The starting design is an antibody Fv modelled against a bacterial DUF951 domain-containing protein.

Target: MKMKYKVNDIVTLKKGHPCGENKWEILRTGADIKLKCLGCDKIVWLTRLEFNKRIRKIQDKNGKFVSIVHYEPEDDE

Starting design: VH: EVQLVQSGAEVKKPGSSVKVSCKASGGNFRRSFFSWVRQAPGQGLEWMGVIITVNGDANYAQKFQGRVTITADESTSTAYMELSSLRSEDTAVYYCARFQGQKPDDYSWGQGTLVTVSS VL: NFMLTQPHSVSESPGKTVTISCTRSSGNIRWSGLQWYQQRPGSAPTTVIYEHDKRLSGVPDRFSGSIDSSSNSASLTISGLKTEDEADYYCQSFEMFEYIVVFGGGTKLTVL

This is the structural model for those sequences.
């Protein structure tokens, strides 16, 4: 299965960071996912399994946040 | 530089309530994760709960659920903790603290407030 | 929810190096930032280390923090021990997405 998300994608999670922000930049993908909160720059890690349970939306090429369930990643250059 | 200044010591009777204040100066109060932590004599640190100041959401440790209320007033940069139905085992020093952020000032502690519950 | 386990006490001579451990019971130690606090008798806690390994301003560089994902633990290391380092030390981290703060039980450091 093709992975729906990649490094530098901006996502939302089931719950936001305690700073009040719920936009996260993916900094690393692998067995663990490294995330940066865009509100306060805090670094958080999740296993891929836990991240996949918590991800809700992803920002598309137009900057719109769309549901991860229906998202089809576009081809890279 | 962030400073957290708490209200003064209190002596309370069993069954009453106490409300401790924590005034913040400096830092960004709106984007703060304010926790309340207590320490009974000779014991370790015990987390009671938190408030997320941007939206006013609070979460409480299970032990205190139903007895504690944590609030914040952005206009005065002050967080509050109210503990009801006090018992003698609630005698402790109560601290407010900030526990998140990427800057040193985001990890500050208040001076503590002694609450004595005497029968 | 997870627990953080610290030794109850550690001791070492002045000038030597001590390491205080903090082991996370479930999940991964690196998932959320880990802090270390120092509490001298009769005083409020003060922050020594935040976000695993960053020293608070004014903390001597002989204090250092680290984490080890393989043992699921954090360490506070104090080199060049001084008698003024005698205190209780607490580690603290988060169950971040449940908005829960977790403390270790504390370690009494004795400098003899």
């Amino acid at each position: 299965m093709k992975m729906k998300y990649k490094v530098n994608d901006i996502v939302t999670l089931k719950k936001g960071h305690p700073c009040g922000e719920n936009k996260w930049e993916i900094l690393r993908t692998g067995a663990d996912i490294k995330l940066k909160c865009l509100g306060c720059d805090k670094i958080v890690w999740l296993t891929r399994l836990e991240f996949n349970k918590r991800i809700r939306k992803i920002q598309d090429k137009n900057g719109k946040f769309v549901s991860i369930v229906h998202y089809e990643p576009e081809d890279d250059e | 530089e962030v400073q957290l200044v708490q209200s003064g010591a209190e002596v309370k009777k069993p069954g009453s309530s106490v409300k401790v204040s924590c005034k913040a100066s400096g830092g960004n109060f709106r984007r703060s994760f304010f926790s309340w932590v207590r320490q009974a004599p000779g014991q370790g640190l015990e987390w009671m709960g938190v408030i997320i100041t941007v939206n006013g959401d609070a979460n409480y440790a299970q032990k205190f659920q139903g007895r504690v209320t944590i609030t914040a007033d952005e206009s005065t940069s002050t967080a509050y903790m109210e503990l009801s139905s006090l018992r003698s085992e609630d005698t402790a020093v109560y601290y407010c603290a900030r526990f998140q952020g990427q800057k040193p000032d985001d990890y500050s502690w208040g001076q503590g407030t002694l609450v004595t519950v005497s029968s | 929810n997870f627990m953080l386990t610290q030794p109850h006490s550690v001791s070492e001579s002045p000038g030597k190096t001590v390491t205080i451990s903090c082991t996370r019971s479930s999940g991964n130690i690196r998932w959320s930032g880990l802090q270390w606090y120092q509490q001298r008798p009769g005083s409020a806690p003060t922050t020594v280390i935040y976000e695993h390994d960053k020293r608070l301003s004014g903390v001597p560089d002989r204090f250092s923090g680290s984490i080890d994902s393989s043992s699921n633990s954090a360490s506070l290391t104090i080199s060049g021990l001084k008698t003024e380092d005698e205190a209780d030390y607490y580690c603290q981290s988060f169950e971040m997405f449940e908005y829960i703060v977790v403390f270790g039980g504390g370690t009494k450091l004795t400098v003899l």

Numbering runs sequentially along each chain, and binder residues carry a VH or VL label. VH Phe33, VH Ile52, VL Met96 and VL Tyr99 gather around Pro18 in a target loop. VL Phe97 lies against a largely hydrophobic patch, VL Trp31 makes a backbone hydrogen bond with Trp45 on a target strand, and VL Glu51 forms a salt bridge with target Lys42.

All structures and outcomes here are computed rather than measured, with shifts in binding reflecting how a structure predictor rates each mutant's interface.

## Mutant 1: VH 52 and VL 97

Changing VH isoleucine 52 to phenylalanine and VL phenylalanine 97 to asparagine is strongly disfavored by the calculation. In the baseline, VH Ile52 rests against target Pro18, while VL Phe97 in CDR-L3 covers target Leu13, Trp24, Val44, Leu46 and Arg54. The mutant cannot be placed reliably. Asparagine seems a poor match for that greasy patch, but either change could be responsible.

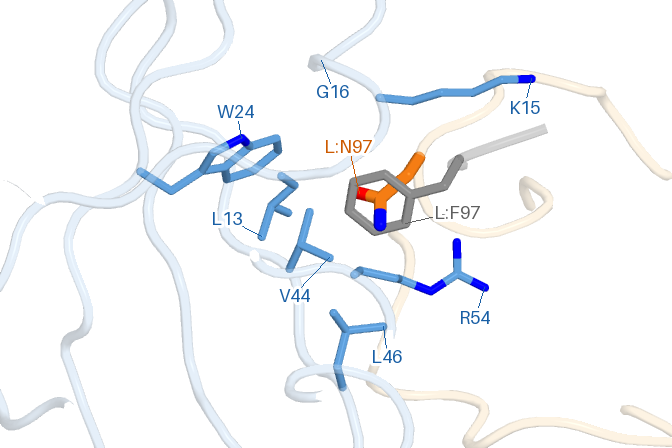
VL phenylalanine 97 to asparagine, overlaid on the baseline pose near target Leu13, Trp24 and Leu46, with the old side chain gray, the new one orange and target residues blue. Only one of the repeated predictions is pictured each time, with dashes for its possible hydrogen bonds; the description keeps to bonds found in a majority of the models.

## Mutant 2: VH 52

On its own, VH isoleucine 52 to phenylalanine has a large negative predicted effect. This CDR-H2 change is enough to leave the binding mode uncertain. The space beside target Pro18 probably suits a compact, branched side chain better than a rigid ring.

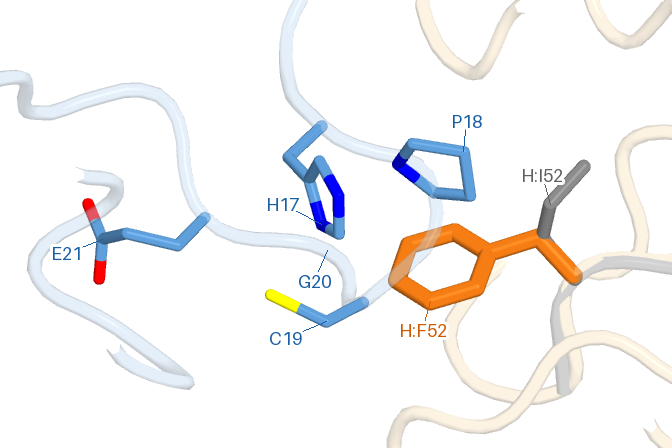
VH isoleucine 52 to phenylalanine, overlaid on the baseline pose beside the target loop from His17 to Glu21.

## Mutant 3: VL 30 and VL 99

The calculation heavily disfavors VL arginine 30 to glycine combined with VL tyrosine 99 to serine. VL Arg30 in CDR-L1 normally pairs with target Asp32 and leans on target Trp45. VL Tyr99 in CDR-L3 meets target Pro18 and hydrogen bonds to the backbone of target Gly16. With both side chains cut back, no dependable complex emerges, and this mutant alone cannot apportion the loss.

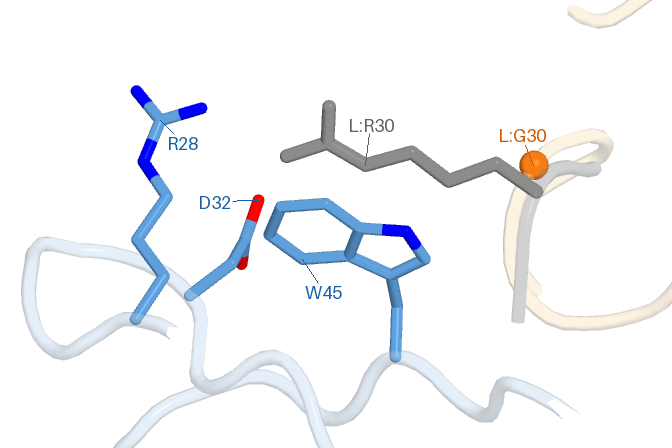
VL arginine 30 to glycine, with target Arg28, Asp32 and Trp45.

## Mutant 4: VL 30

VL arginine 30 to glycine alone is about neutral in the prediction, and the baseline stays. Glycine gives up the salt bridge to target Asp32 and only grazes target Trp45. However, a positive charge near target Arg28 disappears, and VL Ser32 gains a backbone hydrogen bond to target Lys42, so the effects may cancel. That points to the VL Tyr99 change as the likelier problem in mutant 3.

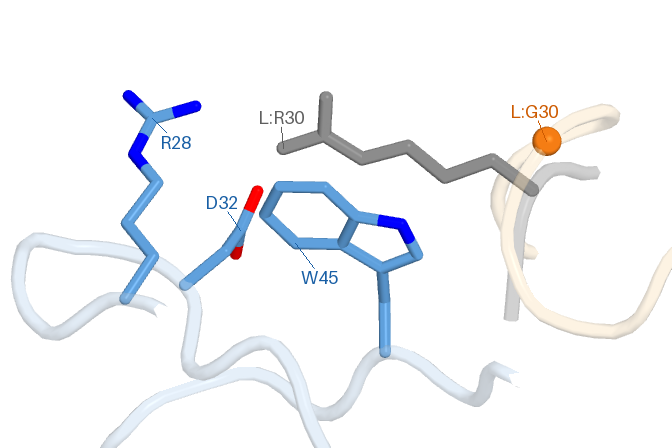
VL arginine 30 to glycine beside target Arg28, Asp32 and Trp45.

## Mutant 5: VL 97

For VL phenylalanine 97 to proline, the predicted effect is sharply negative. The ring that spans the patch around target Trp24 and Leu46 is gone, and the model finds no convincing placement. Proline cannot cover the same surface and also constrains the backbone, so lost burial and a distorted loop are both plausible causes.

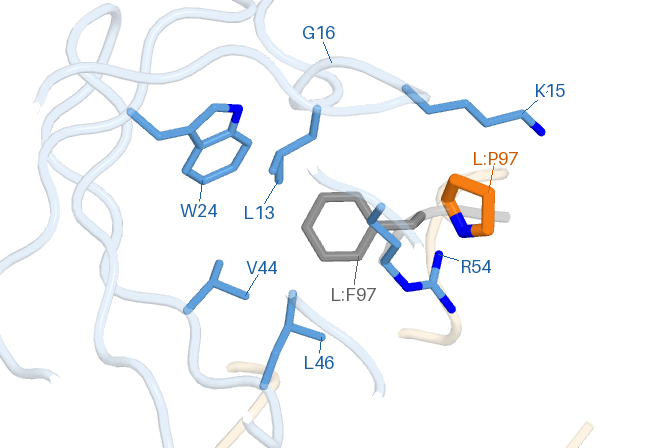
VL phenylalanine 97 to proline, superimposed on the baseline pose near target Leu13, Trp24, Val44 and Leu46.

## Mutant 6: VH 101

VH glycine 101 to aspartate is neither favored nor disfavored, and is not kept. This CDR-H3 position goes from brushing target Lys42 to sitting against it and target Cys40, while VH Gln102 gains a hydrogen bond to the backbone of target Gly39. No salt bridge appears, so the cost of desolvating the carboxylate may offset the added contact.

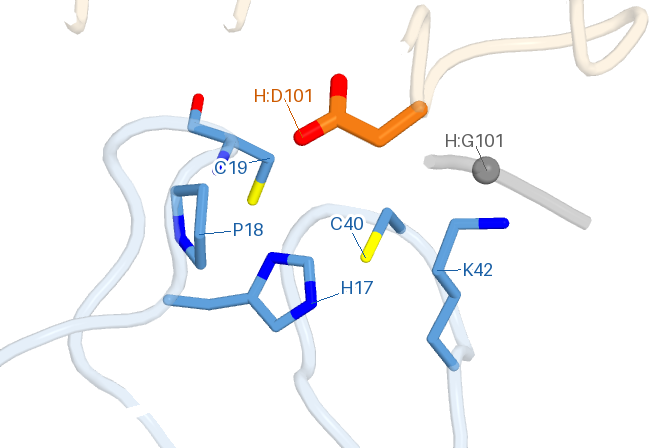
VH glycine 101 to aspartate, with target Pro18, Cys40 and Lys42.

## Mutant 7: VH 54 and VL 99

Together, VH valine 54 to tyrosine and VL tyrosine 99 to serine are strongly disfavored. VH Val54 in CDR-H2 has only marginal contact with target Cys19 and Gly20, and the mutant gives no trustworthy structure for comparison. Losing the VL Tyr99 contacts with target Gly16 and Pro18 is again a suspect, although added bulk at VH 54 could also contribute.

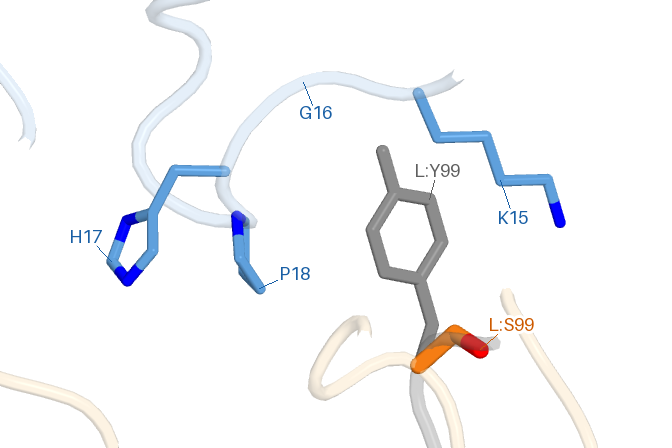
VL tyrosine 99 to serine, laid onto the baseline pose beside target Lys15, Gly16, His17 and Pro18.

## Mutant 8: VL 96

The calculation favors VL methionine 96 to isoleucine, which becomes the new baseline. This CDR-L3 residue keeps its contacts with target His17 and Pro18 but trades target Lys42 for Val44. A branched, less flexible hydrocarbon next to a valine plausibly makes a snugger hydrophobic fit.

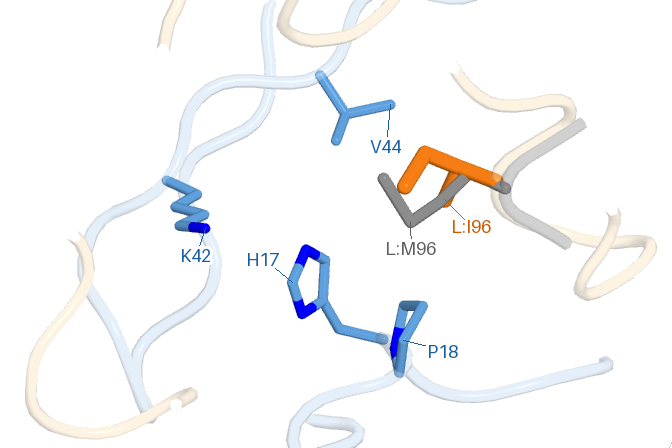
VL methionine 96 to isoleucine among target His17, Pro18, Lys42 and Val44.

## Mutant 9: VH 33

Changing VH phenylalanine 33 to tryptophan leaves the prediction essentially level, so phenylalanine stays. Either ring at this CDR-H1 position lies against target Pro18. The larger indole apparently fits but finds no additional partner.

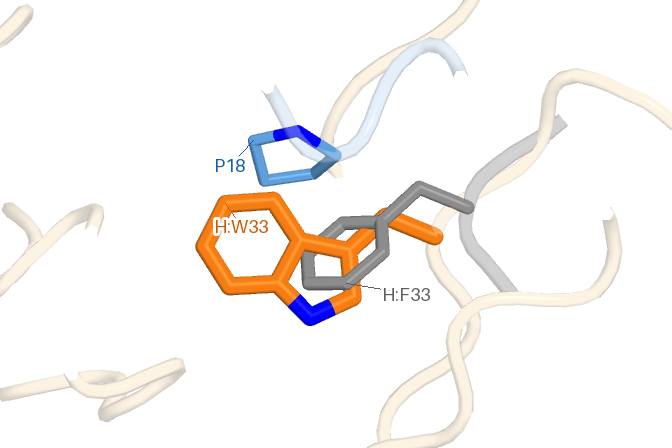
VH phenylalanine 33 to tryptophan next to target Pro18.

## Mutant 10: VH 52

A large negative predicted effect follows from VH isoleucine 52 to asparagine. The baseline's contact with target Pro18 gives way to an unresolved binding mode. Asparagine is similar in size but polar, so this result and mutant 2 together suggest that both shape and hydrophobicity matter here.

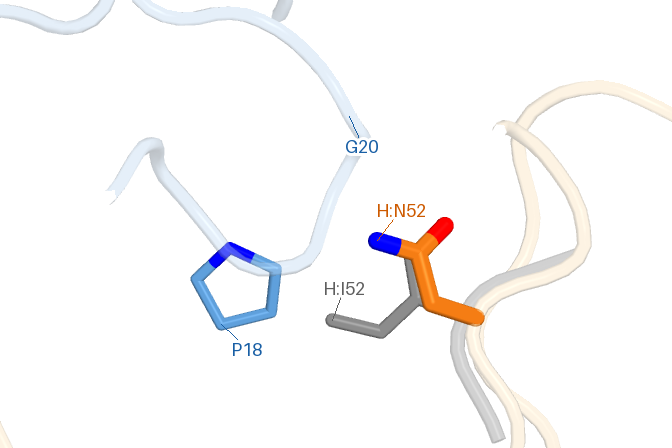
VH isoleucine 52 to asparagine, overlaid on the baseline pose with target Pro18 and Gly20.

## Mutant 11: VH 52 and VL 51

Pairing VH isoleucine 52 to threonine with VL glutamate 51 to tryptophan is heavily disfavored by the calculation. Threonine offers target Pro18 less hydrocarbon, and tryptophan in CDR-L2 cannot reproduce the salt bridge to target Lys42. The predicted arrangement is too uncertain to interpret, and the two effects cannot be separated.

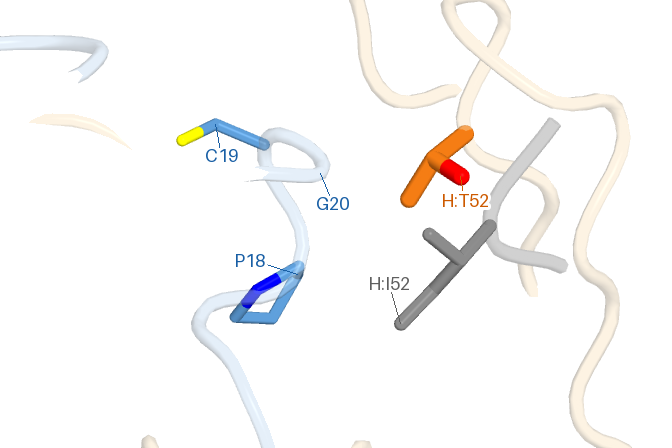
VH isoleucine 52 to threonine, with target Pro18, Cys19 and Gly20.

## Mutant 12: VH 107 and VL 99

The predicted effect of VH tyrosine 107 to glutamine plus VL tyrosine 99 to glutamine is negative. VH 107 in CDR-H3 loses its hydrogen bond to target Lys42 and finds no lasting replacement. VL 99 lets go of target Gly16 and Pro18, keeping only a glancing contact with target Lys15. Either loss could account for the decline.

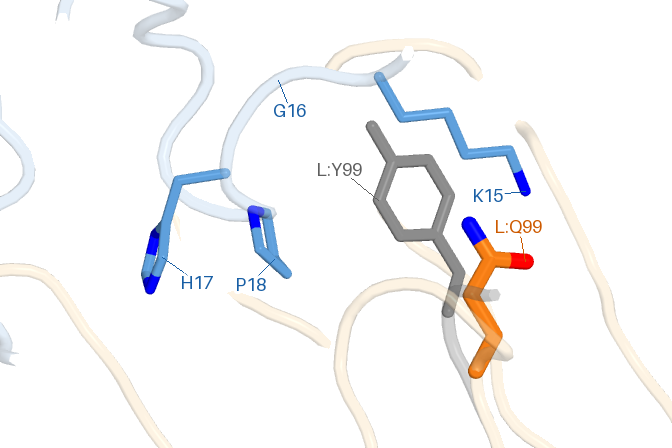
VL tyrosine 99 to glutamine along the target loop from Lys15 to Pro18.

## Mutant 13: VH 100

VH glutamine 100 to glycine has a positive predicted effect and is carried forward. The glutamine has no consistent target contact, and glycine merely skims target Lys42. The gains appear elsewhere: VH Arg31 hydrogen bonds to the backbone of target Gly20, and VL Phe97 adds a backbone hydrogen bond to target Lys15. Removing this CDR-H3 side chain may let the surrounding loops settle more closely.

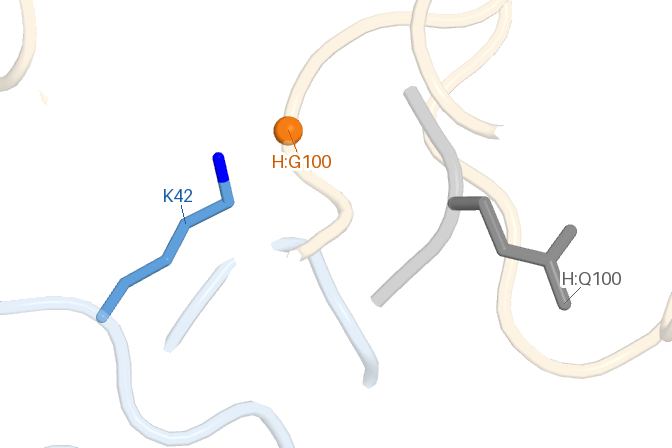
VH glutamine 100 to glycine near target Lys42, with the previous binder laid onto the new pose.

## Mutant 14: VH 101 and VH 107

VH glycine 101 to glutamine with VH tyrosine 107 to glutamate is favored, and both changes enter the baseline. VH Gln101 turns a faint contact with target Lys42 into a backbone hydrogen bond, while VH Glu107 replaces tyrosine's hydrogen bond and packing with a salt bridge to that lysine. VH Arg31 also pairs with target Glu21, and VH Gln102 hydrogen bonds to target Asp41, although VL Glu51 no longer rests against the lysine. Charge complementarity is a reasonable explanation, but this comparison credits only the pair.

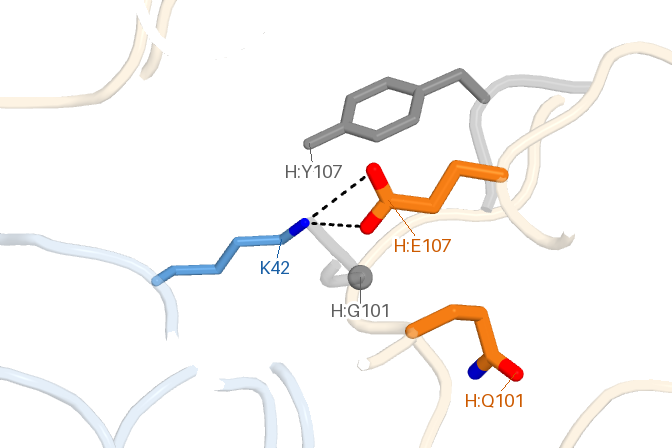
VH glycine 101 to glutamine and VH tyrosine 107 to glutamate around target Lys42.

## Mutant 15: VH 33

The calculation strongly disfavors VH phenylalanine 33 to alanine. Alanine still reaches target Pro18, and VL Glu51 regains contact with target Lys42, but VH Gln102 loses its hold on target Cys40 and Asp41. Since tryptophan is tolerated, a bulky ring here probably both covers the proline and helps keep CDR-H3 in position.

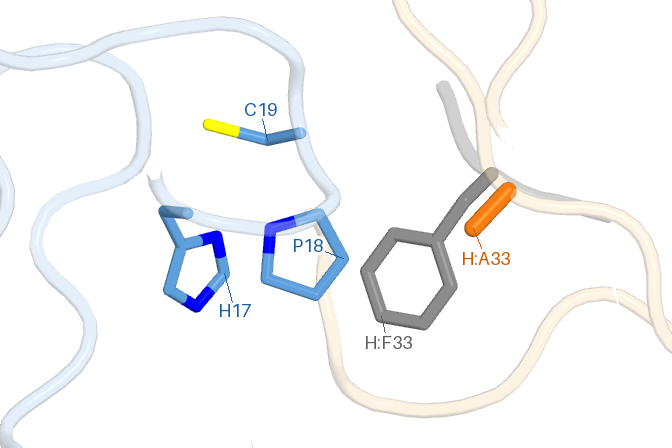
VH phenylalanine 33 to alanine beside target His17, Pro18 and Cys19.

## Mutant 16: VH 107

Reverting VH glutamate 107 to tyrosine has a negative predicted effect, so glutamate stays. Its salt bridge to target Lys42 dwindles to a light touch, and VL Glu51 takes over the pairing. VL Trp31 gains a hydrogen bond to target Asp32, but VH Arg31 loses its salt bridge to target Glu21, and VH Gln102 loses its contact with target Cys40 and hydrogen bond to target Asp41. This isolates a contribution from the glutamate, at least when VH Gln101 is present.

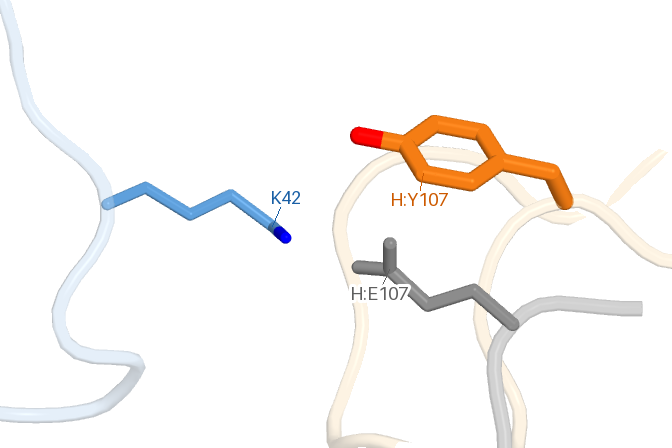
VH glutamate 107 to tyrosine next to target Lys42.

## The resulting design

The best design is mutant 14, which has a confidently modelled interface and is strongly favored over the start. It carries VL methionine 96 to isoleucine, VH glutamine 100 to glycine, VH glycine 101 to glutamine and VH tyrosine 107 to glutamate.

Final design: VH: EVQLVQSGAEVKKPGSSVKVSCKASGGNFRRSFFSWVRQAPGQGLEWMGVIITVNGDANYAQKFQGRVTITADESTSTAYMELSSLRSEDTAVYYCARFGQQKPDDESWGQGTLVTVSS VL: NFMLTQPHSVSESPGKTVTISCTRSSGNIRWSGLQWYQQRPGSAPTTVIYEHDKRLSGVPDRFSGSIDSSSNSASLTISGLKTEDEADYYCQSFEIFEYIVVFGGGTKLTVL

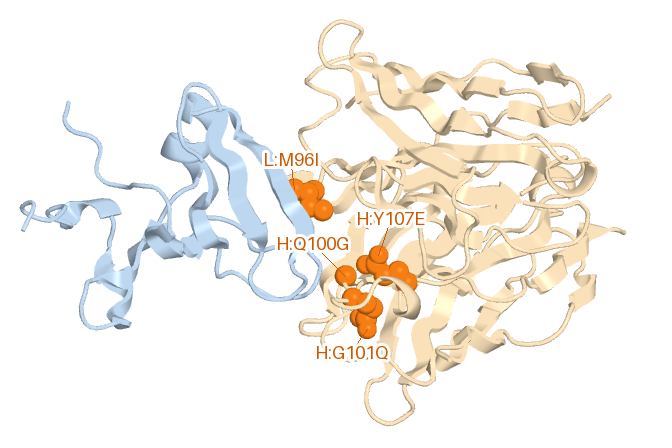
The whole final complex, with the target pale blue, the binder pale orange and side chains that differ from the start as orange spheres.

Against this target, the predictions favor a hydrophobic collar around its Pro18: an aromatic ring at VH 33, isoleucine at VH 52 and VL 96, and probably tyrosine at VL 99, though that position is only changed in pairs. They also favor phenylalanine at VL 97 over the patch around target Trp24. Near target Lys42, the preferred combination is glycine at VH 100, glutamine at VH 101 and an acidic side chain at VH 107, with VH Gln102 engaging target Asp41.

VL 30 looks more forgiving, and extra contact alone does not guarantee better predicted binding. The changes to avoid are an aromatic or polar residue at VH 52, proline at VL 97, and stripping the ring from VH 33 or, most likely, VL 99.